# Side-chain replacements in a minibinder against a plant peroxiredoxin

The target is a peroxiredoxin from Mesangiospermae.

Target sequence: MPGLTIGDTVADLELETTQGKIRIHDYVGDGYCIVFSHPADFTPVCTTELGMMAKYAPEFEKRGVKLLGLSCDDVESHKEWIKDVEAYTPGSLVTYPIAADPKREVIKQLNMVDPDEEDASGNQLPSRALHVVGPDKKVKLSMLYPASTGRNMDEVLRVVDSLQKAAKHKVATPVNWKPGDPVVISPSVSNEEAKQMFPQGFETTDLPSKKEYLRFTQA

Starting binder: RPMTPDEELELELKRLVFRYRLALYTAAMAGLKDPPRPGSPPARAAAELLEARREVEALERRARRAAQ

Modelled complex:
Amino acid sequence: MPGLTIGDTVADLELETTQGKIRIHDYVGDGYCIVFSHPADFTPVCTTELGMMAKYAPEFEKRGVKLLGLSCDDVESHKEWIKDVEAYTPGSLVTYPIAADPKREVIKQLNMVDPDEEDASGNQLPSRALHVVGPDKKVKLSMLYPASTGRNMDEVLRVVDSLQKAAKHKVATPVNWKPGDPVVISPSVSNEEAKQMFPQGFETTDLPSKKEYLRFTQA
Amino acid sequence: RPMTPDEELELELKRLVFRYRLALYTAAMAGLKDPPRPGSPPARAAAELLEARREVEALERRARRAAQ
């Protein structure tokens, strides 16, 4: 069967975490949640990533985005490892829960298994996967990274900003978009509707087809 | 052996304090780009959260030993 992907509903999993038991739908609530896996506790890339996520956690909180870490290590390992993570990023505490999946059942269900990595005993390990889960409990975006590639937290913020802007304004972010750049108006919005929705105005690109579908605005 | 009702209550109360301190820390850190200055409200919120975390972990460790 294909793994969890964009548009799929995340099952209402019950997870053991560093902050107690969490039911994932209750944790997501009415906002967004980033569920992100790491291969193993007490390893270099993972330590840098969770430390940087701890530094970025207030930015996600401002956006109504909860954070949920996950690996196959047990909860006691996570609690001890967090001390190393926090020492690497002084001034930023790990405020988000980290779930344990020692049976590898959650990483299989969430499409987070790294086919190329195993622990010393031959058990499966998670990839550097990240799912942005919306208020409807559906996956809005996924990043599936191999063990060799640390994730970029500025990019995670950028895609959250893009998703939330699109959810709010009937727009999409174009190629290489950064926060502050113009957005494009959805083709489902007529020029008449666009004048009402975007009173600041919009610019229609003159294309060889003369079709007026490429319209830029500030949103 | 399982935790007594008094021990269960103590752990639950400490977890509540931890969640309260977590919310305060999160609010105090909102919008900050740099580590908080020593003695600032965010730095004090961090210290209080860390203390609450240590108290929960100590009780959880005690409970695990009693159950093992």
């Amino acid at each position: 069967m294909p793994g969890l992907t964009i548009g799929d509903t995340v099952a209402d999993l019950e997870l053991e975490t560093t902050q107690g038991k969490i039911r994932i739908h209750d944790y997501v609530g009415d906002g967004y949640c980033i569920v992100f896996s790491h291969p193993a506790d007490f390893t270099p890339v993972c330590t840098t990533e969770l430390g940087m996520m701890a530094k970025y956690a207030p930015e996600f909180e401002k956006r109504g985005v909860k954070l949920l870490g996950l690996s196959c290590d047990d909860v006691e390992s996570h609690k001890e490892w967090i001390k190393d993570v926090e020492a690497y990023t002084p001034g930023s505490l790990v405020t988000y829960p980290i779930a344990a999946d020692p049976k590898r059942e959650v990483i299989k269900q969430l499409n987070m298994v790294d086919p190329d990595e195993e622990d010393a005993s031959g058990n499966q390990l998670p990839s550097r996967a990240l799912h942005v889960v919306g208020p409807d409990k559906k996956v809005k975006l996924s990043m599936l990274y191999p063990a060799s590639t640390g994730r970029n937290m500025d990019e995670v913020l950028r895609v959250v900003d893009s998703l939330q802007k699109a959810a709010k304004h009937k727009v999409a972010t174009p190629v290489n978009w950064k926060p502050g750049d113009p957005v494009v108006i959805s083709p489902s919005v007529s020029n008449e509707e666009a004048k009402q929705m975007f009173p600041q105005g919009f610019e229609t690109t003159d294309l060889p087809s003369k079709k007026e579908y490429l319209r830029f605005t500030q949103a | 052996r399982p935790m007594t009702p008094d021990e269960e209550l103590e752990l639950e109360l400490k977890r509540l304090v931890f969640r309260y301190r977590l919310a305060l820390y999160t609010a105090a850190m909102a919008g900050l780009k740099d580590p908080p200055r020593p003695g600032s409200p965010p730095a004090r919120a961090a210290a209080e959260l860390l203390e609450a975390r240590r108290e929960v972990e100590a009780l959880e460790r005690r409970a695990r030993r009693a159950a093992q």

Every structure and binding outcome here comes from computational prediction, not from measurement.

1. The first mutant is T26L, in the binder's first helix. The starting design has no reliable pose on the target, so T26 has no contacts to assign. Relative to the start, T26L makes the predicted interaction far stronger. L26 lies against target helix residues A57, P58 and E61 and loop residue T95. Leucine is longer and more hydrophobic than threonine and suits a helix better, so it probably anchors the binder on the nonpolar parts of this patch. This mutant becomes the current lead.

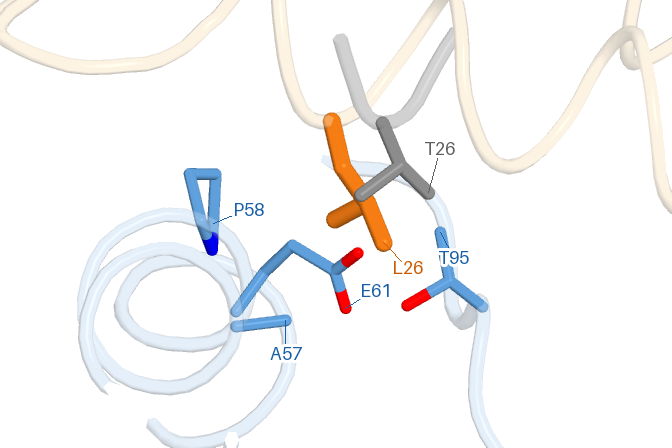
T26L beside target A57, P58, E61 and T95, with the old side chain gray, the new one orange and target residues blue. Here and below, any dashes link polar atoms that lie close in one sampled model; the discussion ignores those that don't recur across predictions.

2. Let's talk about L26R/L50A, which replaces both that leucine and a second-helix leucine resting on target L93. It badly hurts predicted binding, and the lead stays. The binder no longer settles into a clear pose. Losing two hydrophobic contacts is a plausible cause, but the pair doesn't tell us how much each matters.

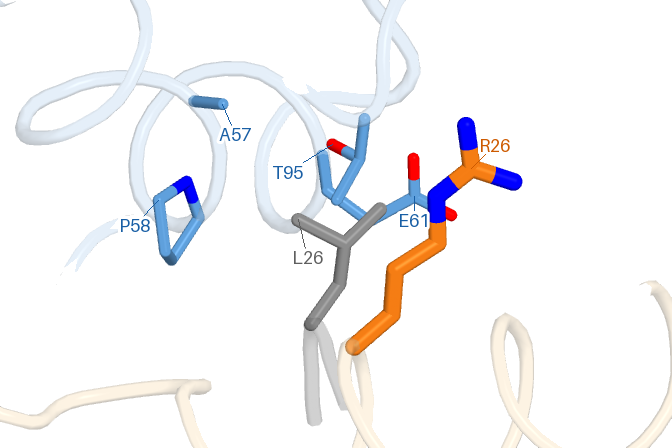
L26R with target A57, P58, E61 and T95.

3. A63L replaces a second-helix alanine that has no consistent contact with the target. Introduced into the current lead, it produces a gain in predicted binding and is carried forward. L63 makes no consistent contact either, and binder R64 stops packing against target E76, so the contacts don't explain the gain.

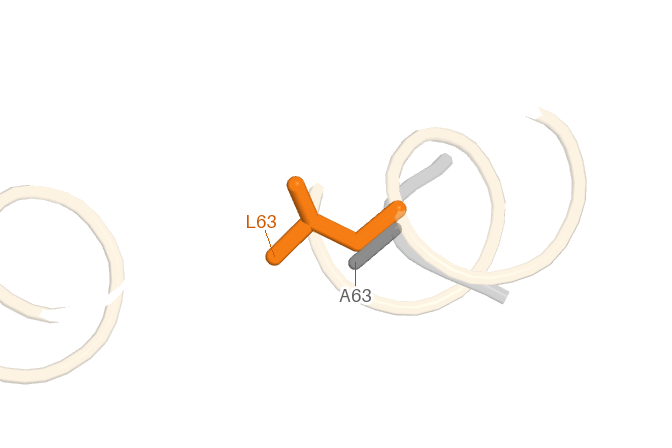
A63L, with no target residue near enough to draw.

4. Y25Q/P35L changes two residues facing one target loop. Binder Y25 hydrogen-bonds to the backbone of target L93 and lies against L93 and T95, while P35, in the binder's loop, grazes target P90 and G91. In the presence of this pair, modelled binding appears greatly diminished, and neither replacement is kept. No dependable pose remains. Glutamine probably cannot stand in for the broad tyrosine ring, though losing proline may also loosen the binder's loop.

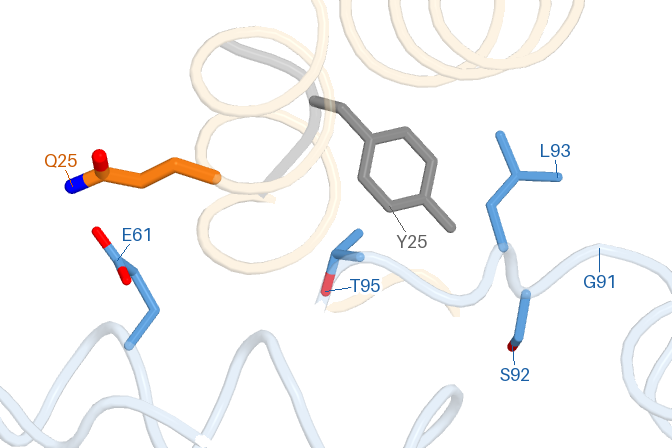
Y25Q laid onto the earlier design's pose, with target E61, G91, S92, L93 and T95.

5. E48L replaces a second-helix glutamate with no lasting target contact. Under E48L, predicted binding is essentially unaffected, so the lead stands. The leucine finds no partner, and binder A30 loses its contact with target K62. Extra hydrophobic surface seems to offer little where it doesn't meet the target.

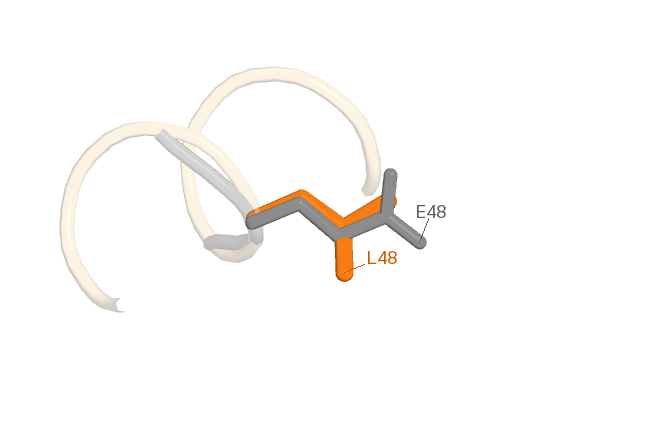
E48L, with no target residue within drawing range.

6. L22F/L50R replaces the binder leucines that sit against target T95 and L93, respectively. Relative to the current lead, the pair makes the computed interaction far weaker and is dropped. The binder cannot be placed with confidence. Phenylalanine may be too bulky beside T95, and charged arginine is a poor partner for L93. Either could be responsible.

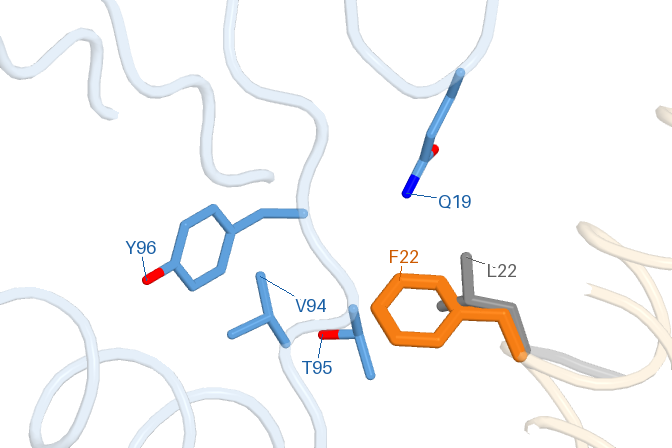
L22F superimposed on the earlier design's pose, with target Q19, V94, T95 and Y96.

7. Consider Y25W/E60K. Binder Y25 holds target L93 and T95, and E60, in the second helix, forms a salt bridge with target K79. The pair severely hurts predicted binding, leaving the lead unchanged. No clear pose emerges. Tryptophan is aromatic but larger and lacks tyrosine's hydroxyl, while lysine would put a positive charge near K79. Both are plausible penalties, and this mutant doesn't separate them.

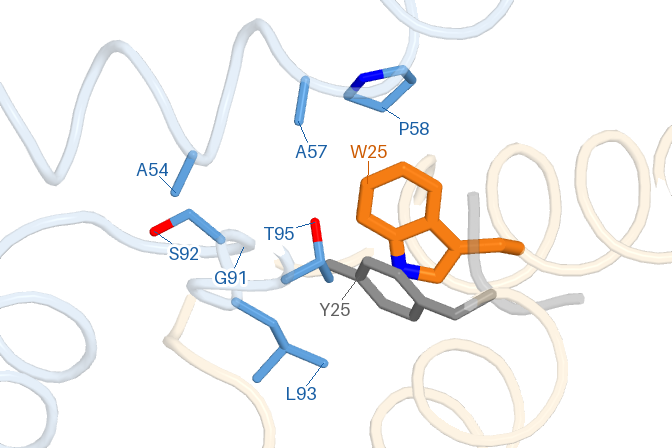
Y25W with target residues including A57, P58, L93 and T95.

8. A46V/E57A alters two light contacts from the second helix, A46 with target L93 and E57 with target K79. Introduced into the current lead, it produces a large loss in predicted binding and is set aside. V46 still only grazes L93, and binder A57 has no stable contact. Binder A30 gains packing with target P58, and G31 a backbone hydrogen bond to target E59, but binder L26 loses target T95 and binder P36 loses target G91. This suggests the binder shifts, perhaps because branched valine fits the helix poorly or because a negative charge near K79 is gone.

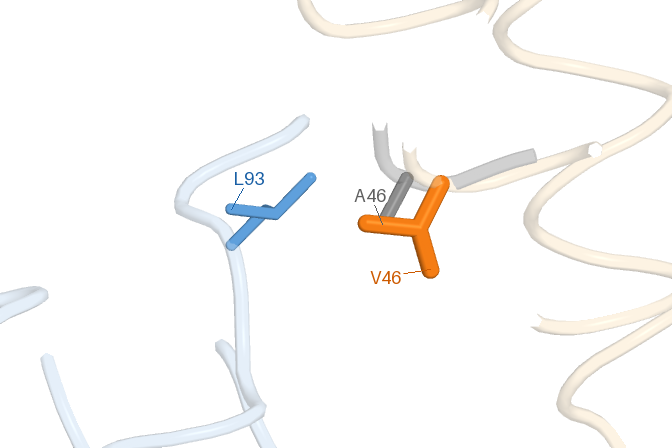
A46V with target L93.

9. K33F replaces a binder loop lysine that just brushes target K55. With phenylalanine there, computed binding appears about the same, and the lead keeps K33. F33 lies against target K55, Y56 and E59 and makes a backbone hydrogen bond to K55, while binder G31 adds one to E59. These extra contacts bring no clear benefit, possibly because ordering the loop costs as much as they return.

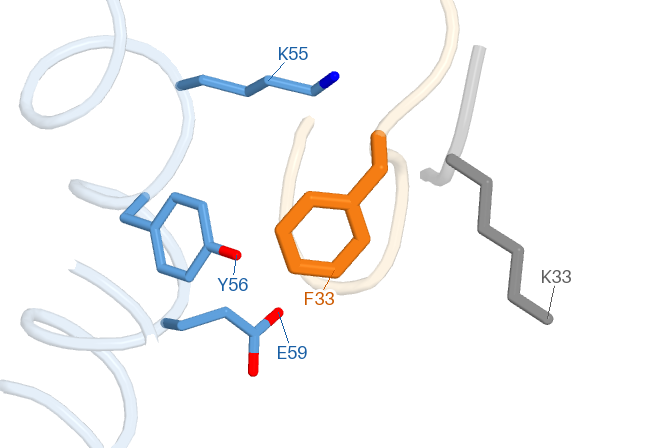
K33F with target K55, Y56 and E59.

10. L22V/L32I changes the first-helix leucine on target T95 and a loop leucine with no persistent contact. Under this pair, predicted binding is better, and the mutant becomes the current lead. V22 still sits on T95, I32 still has no regular partner, and binder A30 loses target K62. A smaller side chain may fit better at position 22, but the contacts show no clear cause, and neither replacement can take the credit alone.

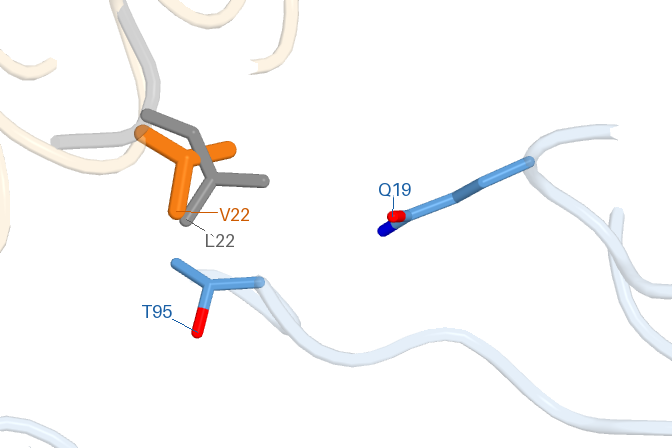
L22V with target Q19 and T95.

11. Y25H changes only the tyrosine that covers target L93 and T95 and bonds to the L93 backbone. Relative to the current lead, it makes the predicted interaction weaker, so Y25 stays. H25 loses the hydrogen bond and only skims both residues. The shorter ring probably cannot reach as far, which suggests that tyrosine's size and hydroxyl work together here.

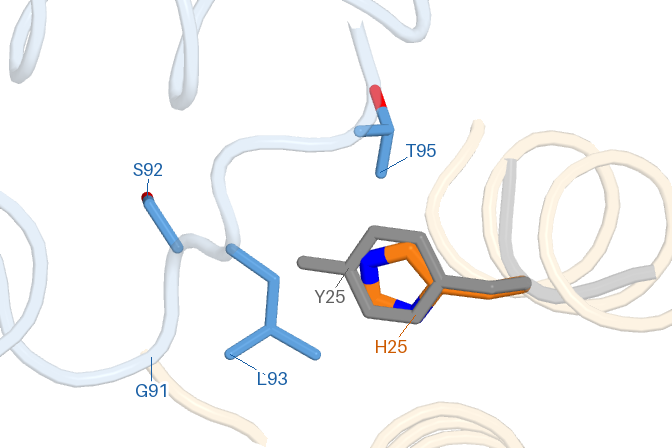
Y25H with target G91, S92, L93 and T95.

12. Let's turn to V22P, at the valine resting on target T95. It hurts modelled binding greatly and is not kept. The mutant has no trustworthy pose. Proline lacks the backbone NH needed for helical hydrogen bonding, so it likely distorts the helix that presents binder Y25 and L26 one turn later.

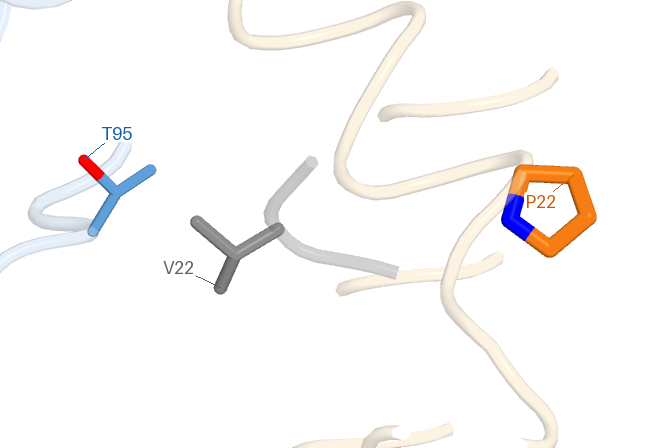
V22P laid onto the earlier design's pose, with target T95.

13. L26R, this time alone, replaces the leucine touching target A57, P58, E61 and T95. Introduced into the current lead, it produces a large loss in computed binding, and L26 stays. R26 packs against E61, forms a salt bridge with it and hydrogen-bonds to T95, and binder Y25 gains a bond to the target G91 backbone. However, position 26 gives up A57 and P58, and binder M29 also loses P58. The new polar contacts apparently cannot make up for that hydrophobic packing.

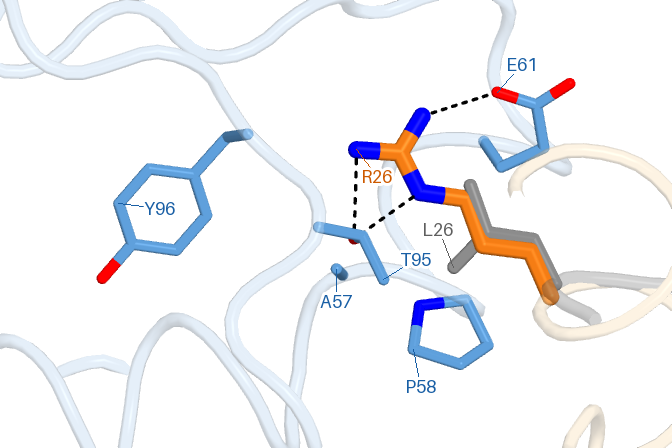
L26R with target A57, P58, E61, T95 and Y96.

14. P35F replaces the binder loop proline, which in this lead lies against target G91. In its presence, predicted binding appears diminished, so the proline is retained. F35 touches both target P90 and G91, so lost contact isn't the explanation. Proline's rigidity may matter more to this loop than a larger surface does.

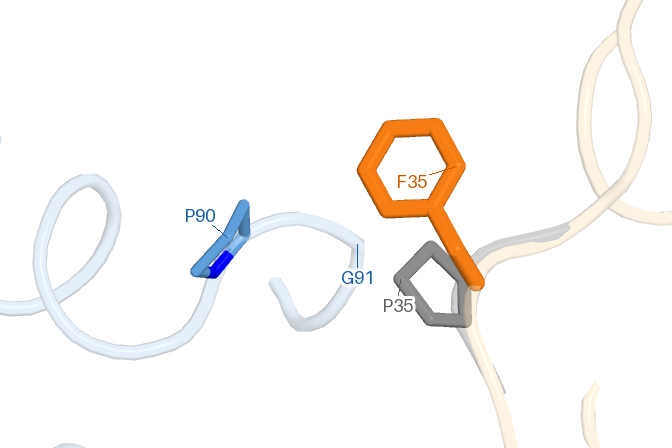
P35F with target P90 and G91.

15. L50V shortens the second-helix side chain that meets target L93. Under L50V, modelled binding is roughly unaffected, and the lead keeps leucine. V50 still rests on L93, which suggests that a somewhat smaller aliphatic residue is enough as long as that contact survives.

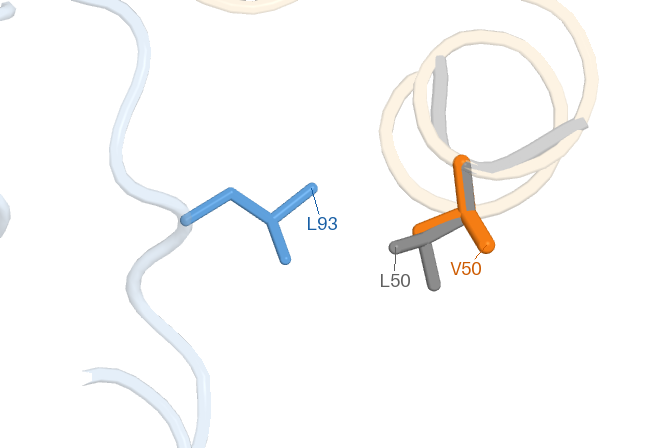
L50V with target L93.

The best design overall is L22V/T26L/L32I/A63L, which has a confidently modelled interface and is predicted to bind far better than the start.

Final binder: RPMTPDEELELELKRLVFRYRVALYLAAMAGIKDPPRPGSPPARAAAELLEARREVEALERRLRRAAQ

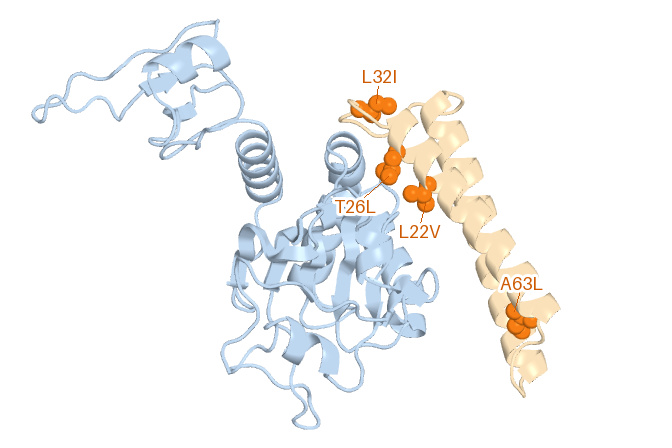
The whole final complex, with the target pale blue, the binder pale orange and side chains that differ from the start as orange spheres.

Against this target, the predictions favor a hydrophobic center on an unbroken first helix. Leucine at binder position 26 has the clearest support, covering target A57, P58, E61 and T95, with M29 alongside on P58. Position 25 does best as tyrosine, which both packs against the target's L93–T95 loop and bonds to its backbone. A compact aliphatic residue suits position 22, on T95. Leucine or valine suits position 50, which joins binder L49 on L93, and proline is preferred at 35, against target G91.

Other contacts surround that center. Binder R15, F18 and R19 meet target Q19, and binder R53, E60 and R64 form salt bridges with target E86, K79 and E76, respectively, although R64 also lies near the like charge of K79. None of these was replaced alone, so their individual value is uncertain.

The predictions argue against arginine at 26, histidine at 25, proline at 22 and phenylalanine at 35. Paired replacements also suggest caution with glutamine or tryptophan at 25, a large ring at 22, alanine or arginine at 50, valine at 46, and removal of the glutamates facing target K79. Preserving the central packing is favored over adding contacts for their own sake.